# A nanobody against a Rhodobacterales CENP-V/GFA domain protein

The starting design was a 124-residue nanobody, modelled with all three CDR loops against a CENP-V/GFA domain-containing protein from Rhodobacterales.

Target sequence: MIEGHCDCGGVAVRLAKAPNRINACPCGYCRQIGAQWSYFKPANVTVTGQTHGYTRAAHRIDFRRCATCGTLICWQPRGGDMSVMGVHMLLFPEKLRAGIPLTGDPLWDGAK

Starting nanobody: QVQLQESGGGLVQTGGSLRLSCKASGRTFFIIIMAWSRQAPGKQREFVASIFWGDGGTYYSGSVKGRFTVSRDNAKETVYLQMNDLKPEDSAVYYCAAGGYFDTDPEDLDYEYWGRGTQVTVSS

The predicted pose of the binder on its target:
């Protein structure tokens, strides 16, 4: 079982398996919040607990954070699109993330 | 819905070259990985090459590494497979695929979208 959580423990994220890549998106917003994303099929990710959303720019992406402590959790497409989601990999122990390549690709910053 | 259309297949002599193209259309905004696979008669479909749409990172099967190059043209929403030094064992239907994730093993053919394929035949 692969599990991470926010600072207060109120939100947990479970992954079916470990990612082989992590992306530190270089856009202004993702840099400000320190996001390190891996992208998954939503069916392979379980998020439990209460989150609040934030959407920006073209309003295509809903960025989720813990409703209590504000820790960044994940993002998901708006409008019922279930094709992909992003998970903030710093929620998980360093030993899980060790050895996974880190990229700086501006794939989905919500500007478009 | 994403549609994939392969082109560029044909008949070529051993040692020759071909370039395959795969055009993606439809709801392509969230595509992460595009890949090539192939299937020869009587064999299982096998991974050939993949490319991450964002940073252009590539992976190749051992049987094609050094001979094949996968590349992309973001403006045309097209991925290419340049096949050099072709051998009879490269003869197959080549399929384009799209829609992998960061937990997708390169050699797992667990992609959401597939093209109809294009035939490559390498003669002796």
């Amino acid at each position: 079982m692969i599990e991470g959580h926010c600072d207060c423990g109120g939100v947990a994220v479970r992954l079916a398996k470990a990612p082989n890549r992590i992306n530190a998106c270089p856009c202004g917003y993702c840099r400000q919040i320190g996001a390190q994303w891996s992208y998954f099929k939503p069916a392979n990710v379980t998020v439990t607990g209460q989150t609040h959303g934030y959407t920006r720019a073209a309003h295509r992406i809903d960025f989720r954070r813990c409703a209590t402590c504000g820790t960044l959790i994940c993002w998901q497409p708006r409008g019922g699109d279930m094709s992909v989601m992003g998970v903030h990999m710093l929620l998980f122990p360093e030993k899980l993330r060790a050895g996974i390549p880190l990229t700086g690709d501006p794939l989905w910053d919500g500007a478009k | 819905q994403v549609q994939l259309q392969e082109s560029g297949g044909g008949l070529v002599q051993t040692g020759g070259s071909l370039r395959l193209s795969c055009k993606a259309s439809g709801r392509t905004f969230f595509i992460i990985i595009m890949a090539w696979s192939r299937q020869a008669p009587g064999k299982q479909r096998e991974f050939v090459a993949s490319i991450f749409w964002g940073d252009g990172g590539t992976y190749y099967s051992g049987s094609v590494k050094g001979r094949f190059t996968v590349s992309r043209d973001n403006a045309k929403e097209t991925v290419y497979l340049q096949m050099n030094d072709l051998k009879p064992e490269d003869s197959a239907v080549y399929y384009c695929a799209a829609g992998g994730y960061f937990d997708t093993d390169p050699e797992d053919l667990d992609y959401e979208y597939w093209g109809r394929g294009t035939q490559v035949t390498v003669s002796s």

CDR1 lay against a largely hydrophobic surface that included target Trp75, Pro77, Val84 and Trp108, while CDR2 met target Arg21. CDR3 ran alongside the strand carrying target Tyr39 and Phe40. Numbering is sequential along each chain rather than by an antibody scheme, and residues belong to the nanobody unless marked as the target's.

The structures and all effects on binding were computed, not measured, and reflect how a structure prediction model judged the interface. Each trial was built on and compared with the current lead, initially the starting design.

## Trial 1: phenylalanine 29 to tryptophan, isoleucine 31 to leucine, tyrosine 101 to methionine

In CDR1, Phe29 lay against target Arg60 and Trp108, and Ile31 grazed the same tryptophan. Tyr101, in CDR3, spanned target Tyr39, Phe40, Lys41, Ser83 and Val84, hydrogen-bonding to the serine's backbone. The variant ranked lower. Both CDR1 positions left target Trp108, and Met101 lost target Tyr39 and Ser83. Either loss could have contributed.

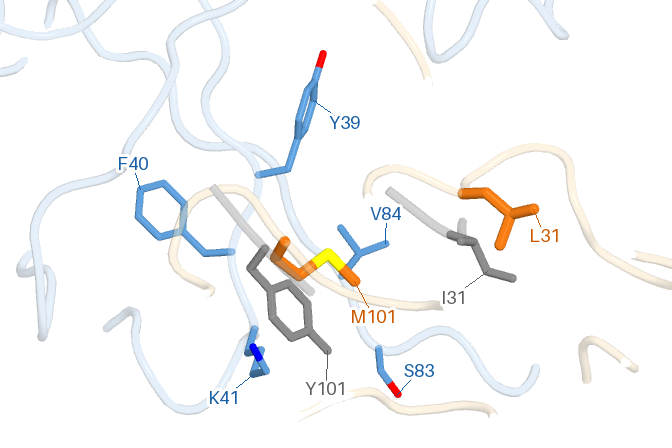
Tyrosine 101 to methionine and isoleucine 31 to leucine, with target Tyr39, Phe40 and Ser83; old side chains are gray, new ones orange and target residues blue. Here and below, any dashes link polar atoms that lie close in one sampled model; some don't hold up in repeat predictions, and the text doesn't count them.

## Trial 2: tryptophan 53 to valine, phenylalanine 102 to tyrosine

Trp53, in CDR2, had no consistent contact. Phe102, in CDR3, paired its backbone with target Asn20 and Tyr39 and nestled against target Arg21, Ile22, Asn23 and Ser38. Computed binding was essentially unchanged. Val53 stayed clear and Tyr102 kept these contacts, suggesting room for a hydroxyl.

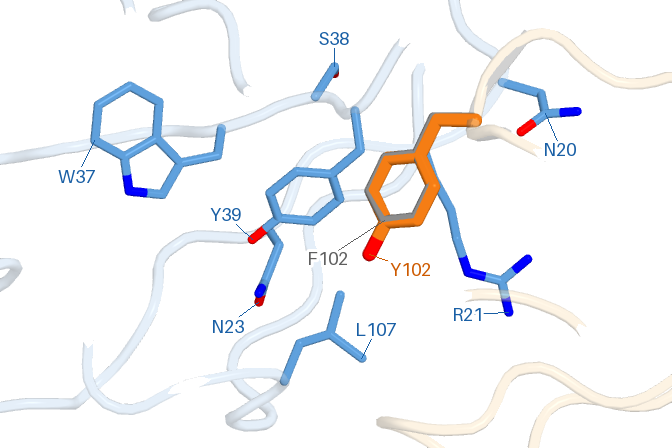
Phenylalanine 102 to tyrosine, with target Asn20, Arg21 and Tyr39.

## Trial 3: aspartate 55 to asparagine, tyrosine 59 to isoleucine, aspartate 103 to alanine

In CDR2, Asp55 formed a salt bridge with target Arg21 while sitting near the like-charged target Asp105; Tyr59 had no regular partner. Asp103, in CDR3, contacted target Lys17 and Phe40. Computed binding went down sharply. Asn55 hydrogen-bonded to target Asp105 but gave up the bridge, and Ala103 only brushed the surface. Those losses probably outweighed any relief of repulsion.

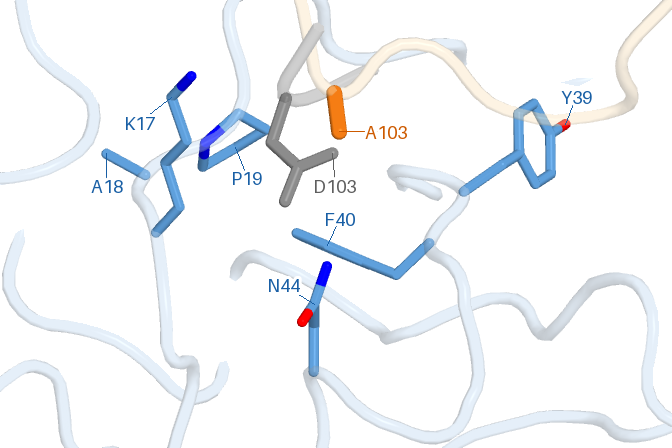
Aspartate 103 to alanine, with target Lys17, Phe40 and Asn44.

## Trial 4: tyrosine 101 to asparagine, phenylalanine 102 to leucine

These neighboring rings covered both sides of target Tyr39, from target Arg21 to Val84. The design ranked far lower and could not be placed reliably. Removing both rings plausibly left too little surface to seat CDR3.

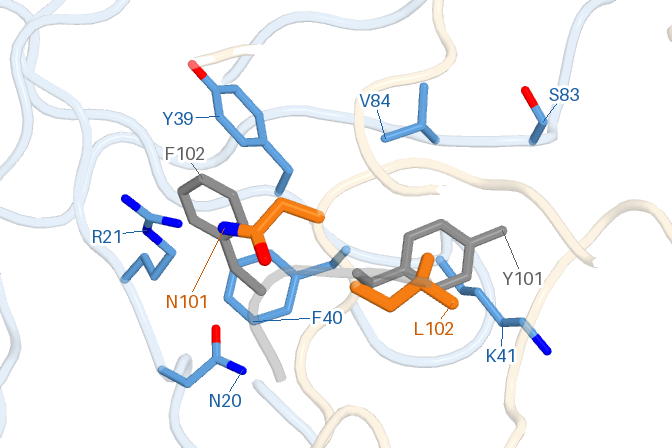
Phenylalanine 102 to leucine and tyrosine 101 to asparagine, with target Arg21, Tyr39 and Phe40.

## Trial 5: phenylalanine 30 to tyrosine, isoleucine 31 to phenylalanine, phenylalanine 102 to glycine

Phe30 rested on target Trp75, Pro77, Asp81, Val84 and Trp108, with Ile31 at the tryptophan's edge. Phe102 lay between target Arg21 and Tyr39. Predicted binding dropped steeply, leaving no trustworthy arrangement to inspect. Glycine removes the side chain and loosens the backbone, making it a suspect, though the CDR1 mutations cannot be excluded.

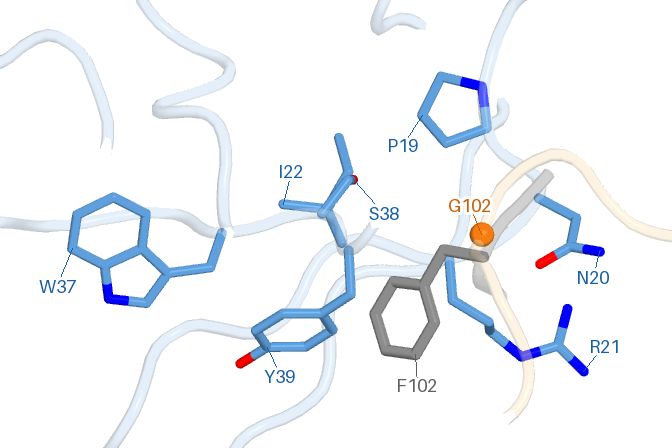
Phenylalanine 102 to glycine, with target Arg21, Ser38 and Tyr39.

## Trial 6: phenylalanine 30 to leucine, phenylalanine 102 to tryptophan, aspartate 103 to methionine

Phe30 occupied the patch around target Trp75, Phe102 sat by target Tyr39, and Asp103 met target Lys17. This combination ranked much lower, with its docking uncertain. Tryptophan may have been too bulky, or methionine a poor substitute for a short acid.

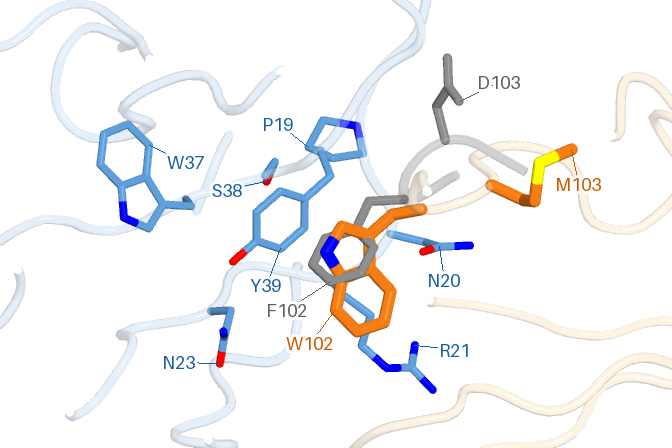
Phenylalanine 102 to tryptophan and aspartate 103 to methionine, with target Asn20, Arg21 and Tyr39.

## Trial 7: tyrosine 101 to phenylalanine, glutamate 112 to tyrosine

Tyr101 hydrogen-bonded to target Ser83, while Glu112, later in CDR3, skimmed target Lys41. The ranking hardly moved. Phe101 kept most of the packing without the hydrogen bond, Tyr112 reached target Ser83, and Asp110 bridged to target Lys41. The hydroxyl at 101 was either dispensable or compensated for.

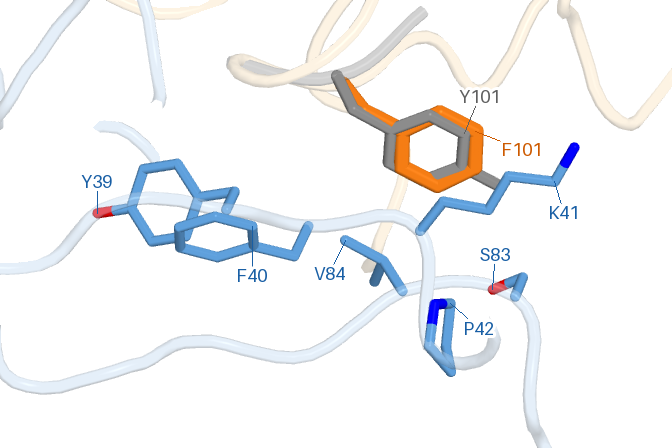
Tyrosine 101 to phenylalanine, with target Phe40, Lys41 and Ser83.

## Trial 8: phenylalanine 52 to tyrosine, tryptophan 53 to valine

In CDR2, Phe52 leaned on target Arg21 and Trp53 had no stable partner. Computed binding went up, and this became the current lead. Tyr52 stayed on the arginine, while target Trp108 exchanged Phe29 and Phe30 for Val53, Ala24 and Met34. That repacking may have helped, but Val53 had also appeared in the neutral trial 2, so neither mutation earned sole credit.

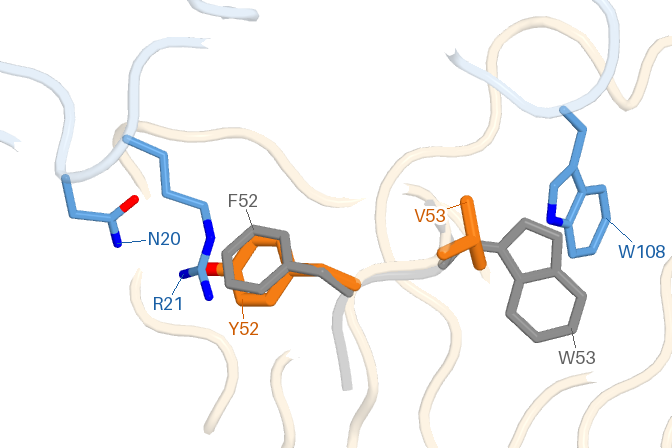
Phenylalanine 52 to tyrosine and tryptophan 53 to valine, with target Asn20, Arg21 and Trp108.

## Trial 9: phenylalanine 102 to tyrosine, glutamate 112 to tyrosine

Phe102 still paired with target Asn20 and Tyr39, and Glu112 only grazed target Ser83. The pair ranked higher and was carried forward. Tyr102 preserved the backbone pairing, Tyr112 settled against target Asp81 and Ser83, and Asp103 gained a hydrogen bond to the backbone of target Lys41. The added contacts were a plausible cause, although both mutations had previously appeared in neutral trials.

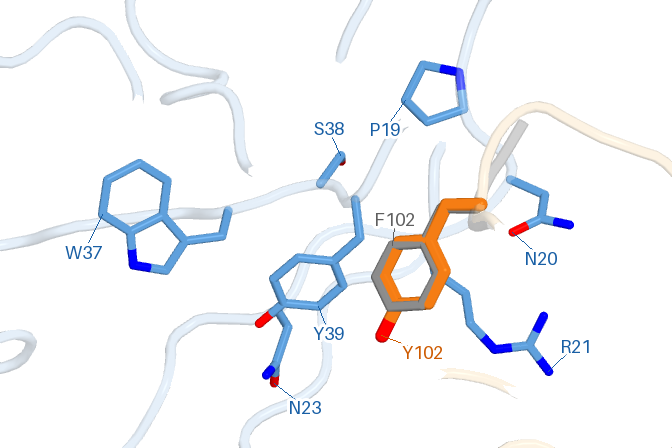
Phenylalanine 102 to tyrosine, with target Asn20, Arg21 and Tyr39.

## Trial 10: isoleucine 32 to alanine, tyrosine 101 to methionine, tyrosine 102 to isoleucine

Ile32, in CDR1, touched target Tyr39 and Leu107. Tyr101 covered target Phe40, Lys41 and Val84, and Tyr102 covered target Arg21, Ser38 and Tyr39. Computed binding went down heavily, and no dependable complex emerged. Shrinking all three probably stripped too much central packing.

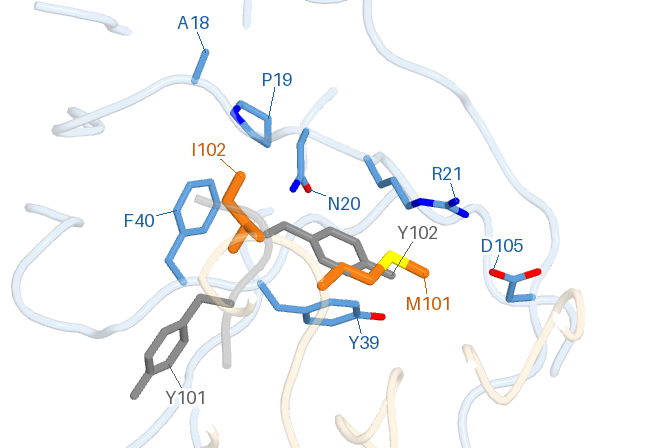
Tyrosine 102 to isoleucine and tyrosine 101 to methionine, with target Arg21, Tyr39 and Phe40.

## Trial 11: phenylalanine 29 to glutamate, tyrosine 102 to isoleucine

Phe29 now lay on target Arg60, Ile61 and Asp109, while Tyr102 paired with target Asn20 and Tyr39. The result ranked far below the current lead. Glu29 formed a salt bridge with the arginine but lost its other contacts, and Ile102 lost target Asn20 and Ser38. One charge pair apparently could not replace two rings.

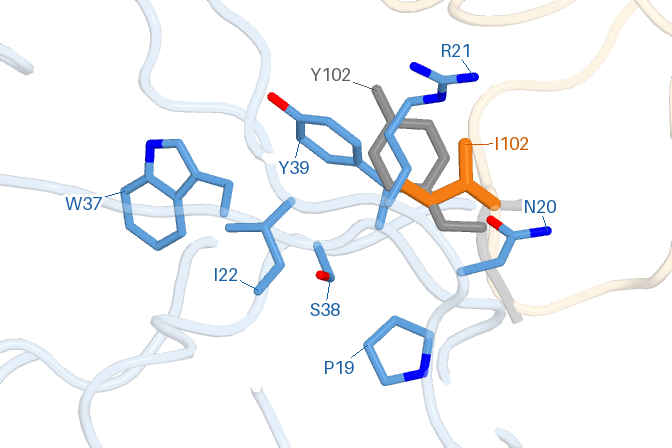
Tyrosine 102 to isoleucine, with target Asn20, Ser38 and Tyr39.

## Trial 12: tyrosine 52 to arginine, tyrosine 112 to isoleucine, tyrosine 113 to phenylalanine

In the current lead, Tyr52 hydrogen-bonded to target Asn20 and Arg21. Tyr112 and Tyr113, in CDR3, both met target Asp81 and Ser83. A large fall in predicted binding followed. Arg52 put positive charge beside target Arg21, Ile112 retained only the serine, and Phe113 disengaged. Repulsion and lost hydrogen bonds may both have mattered.

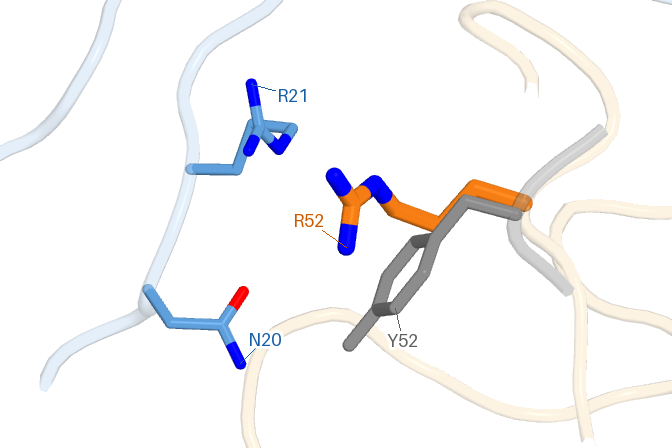
Tyrosine 52 to arginine, with target Asn20 and Arg21.

## Trial 13: aspartate 103 to glutamate, tyrosine 112 to aspartate

Asp103 hydrogen-bonded to target Lys17, Lys41 and Asn44, and Tyr112 lay against target Asp81 and Ser83. This variant ranked lower. Glu103 kept all three bonds, whereas Asp112 made only glancing contact. That pointed toward position 112, although packing around target Trp108 also rearranged.

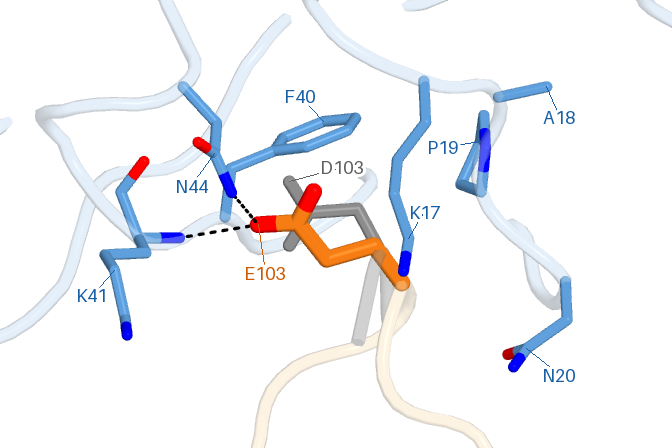
Aspartate 103 to glutamate, with target Lys17, Lys41 and Asn44.

## Trial 14: valine 53 to lysine, aspartate 103 to leucine

Val53 sat against target Trp108, and Asp103 joined target Lys17, Lys41 and Asn44. Computed binding went down substantially, and the nanobody shifted. Lys53 moved to target Leu107, while Leu103 had just a backbone bond to target Asn20. Leucine's side chain cannot accept hydrogen bonds, which may explain part of the decline.

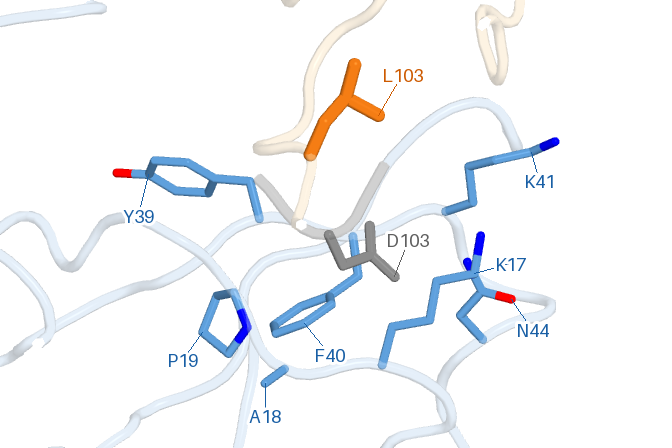
Aspartate 103 to leucine, with target Lys17, Lys41 and Asn44.

## Trial 15: isoleucine 32 to arginine, tyrosine 113 to serine

Ile32 spanned target Tyr39 and Leu107, and Tyr113 hydrogen-bonded to target Asp81. The design ranked much lower. Arg32 held only the tyrosine and Ser113 made no lasting contact. A charge probably suited the hydrophobic site poorly, and serine was likely too short to reach.

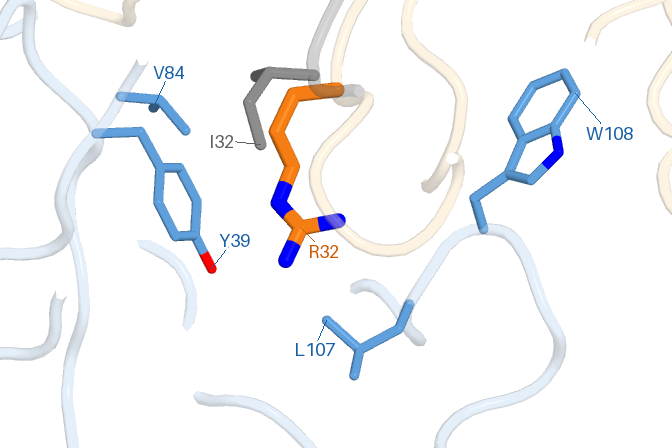
Isoleucine 32 to arginine, with target Tyr39, Leu107 and Trp108.

## Trial 16: phenylalanine 29 to isoleucine, valine 53 to tryptophan, aspartate 103 to tyrosine

Phe29 contacted target Arg60, Ile61 and Asp109, Val53 contacted target Trp108, and Asp103 sat by target Phe40. Predicted binding fell a long way. Ile29 kept only the arginine, and Trp53 left target Trp108. Tyr103 retained the bonds to target Lys41 and Asn44, so thinner CDR1 and CDR2 packing offered the more visible explanation.

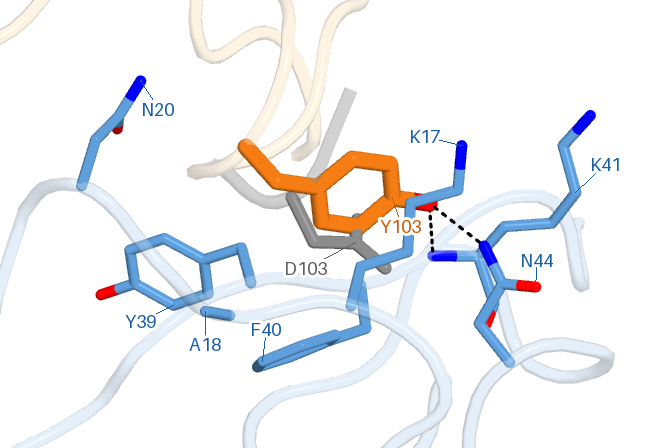
Aspartate 103 to tyrosine, with target Phe40, Lys41 and Asn44.

## Trial 17: tyrosine 52 to isoleucine, tyrosine 101 to isoleucine

Tyr52 hydrogen-bonded to target Asn20 and Arg21, and Tyr101 to target Ser83. The double mutation ranked far lower. Ile52 scarcely reached the arginine, while Ile101 still packed but lacked the serine bond. Since phenylalanine had been workable at both positions, losing the flat rings seemed more important than losing the hydroxyls.

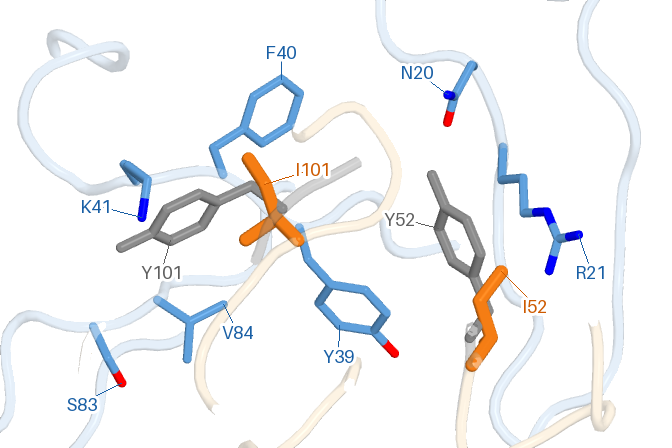
Tyrosine 101 to isoleucine and tyrosine 52 to isoleucine, with target Arg21, Phe40 and Ser83.

## Trial 18: valine 53 to histidine, tyrosine 102 to phenylalanine

Val53 touched target Trp108, and Tyr102 lay along target Arg21, Ser38 and Tyr39. Computed binding held roughly steady. Phe102 preserved those contacts, and His53 moved to target Leu107. Phe29 and Ile32 took over packing on target Trp108, perhaps compensating.

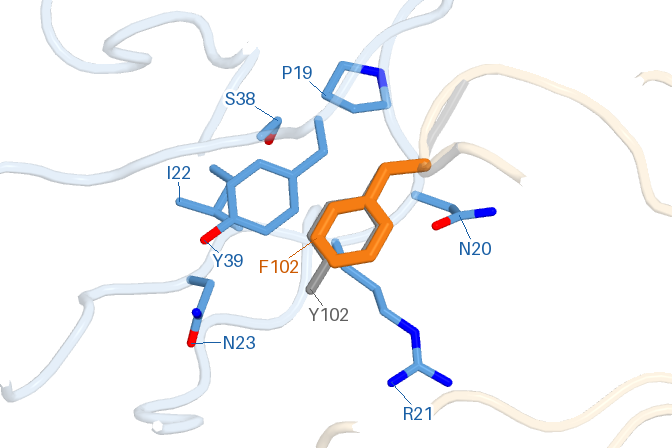
Tyrosine 102 to phenylalanine, with target Arg21, Ser38 and Tyr39.

## Trial 19: phenylalanine 30 to serine, tyrosine 102 to phenylalanine, tyrosine 112 to leucine

Phe30 covered target Arg60, Ile61, Trp75, Pro77 and Val84. Tyr102 paired with target Asn20 and Tyr39, and Tyr112 met target Asp81 and Ser83. Computed binding went up, and all three mutations were kept. Ser30 touched only the valine, but Phe29 moved onto target Pro77 and Arg27 formed a salt bridge with target Asp81. Phe102 added target Asn23, and Leu112 retained the serine contact. The smaller residue at 30 may have let CDR1 reseat, though no variant isolated it.

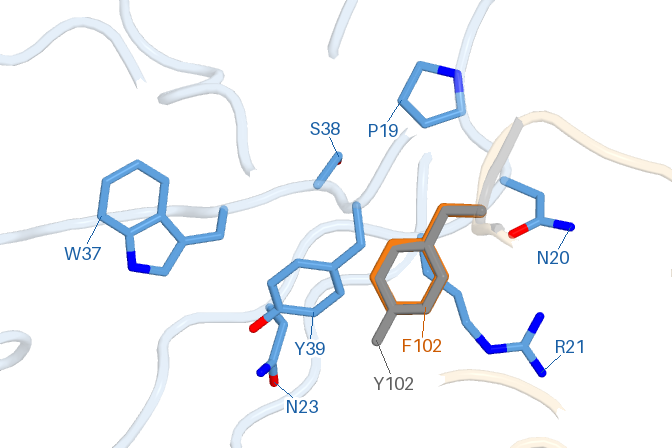
Tyrosine 102 to phenylalanine, with target Arg21, Asn23 and Tyr39.

## The final design

The design from trial 19 was the overall best, ranking far above the start with a confidently predicted interface.

Final nanobody: QVQLQESGGGLVQTGGSLRLSCKASGRTFSIIIMAWSRQAPGKQREFVASIYVGDGGTYYSGSVKGRFTVSRDNAKETVYLQMNDLKPEDSAVYYCAAGGYFDTDPEDLDYLYWGRGTQVTVSS

Four mutations remained: phenylalanine 30 to serine, phenylalanine 52 to tyrosine, tryptophan 53 to valine and glutamate 112 to leucine. Target Trp108 was now surrounded by Thr28, Ile31, Met34, Val53 and the framework residues Asn74 and Glu77.

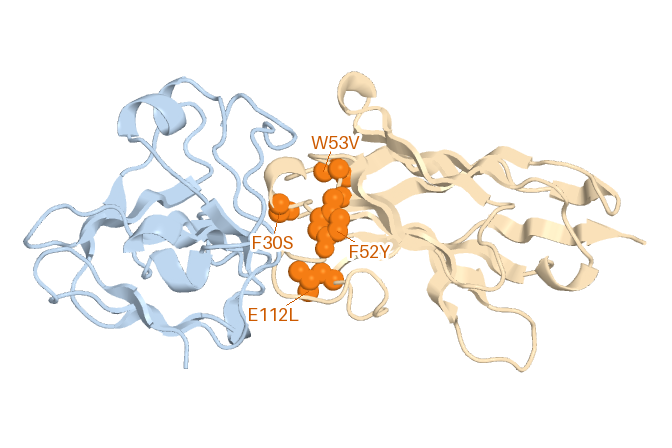
The final complex, with the target pale blue, the nanobody pale orange and side chains that differ from the start as orange spheres.

## What this target wants from a binder

The predictions favored phenylalanine or tyrosine at both 101 and 102, covering target Phe40 and Arg21 respectively, with the backbone of 102 paired to target Asn20 and Tyr39. Beside them, they favored Asp103, hydrogen-bonded to target Lys41 and Asn44. In CDR2, they favored an aromatic at 52 and Asp55 against target Arg21.

The hydrophobic surface was best served in the models by Phe29 near target Trp75 and Pro77, Ile32 on target Tyr39, and modest nonpolar side chains around target Trp108. Position 30 could be small and polar. Near target Ser83, the favored designs carried leucine or tyrosine at 112 and kept Tyr113.

The predictions argued against replacing the rings at 29, 52, 101 or 102 with nonaromatic residues, putting tryptophan at 29 or 102, placing positive charge at 32, 52 or 53, or making 103 nonpolar. Each of these came with other mutations, so they remain inferences from combinations.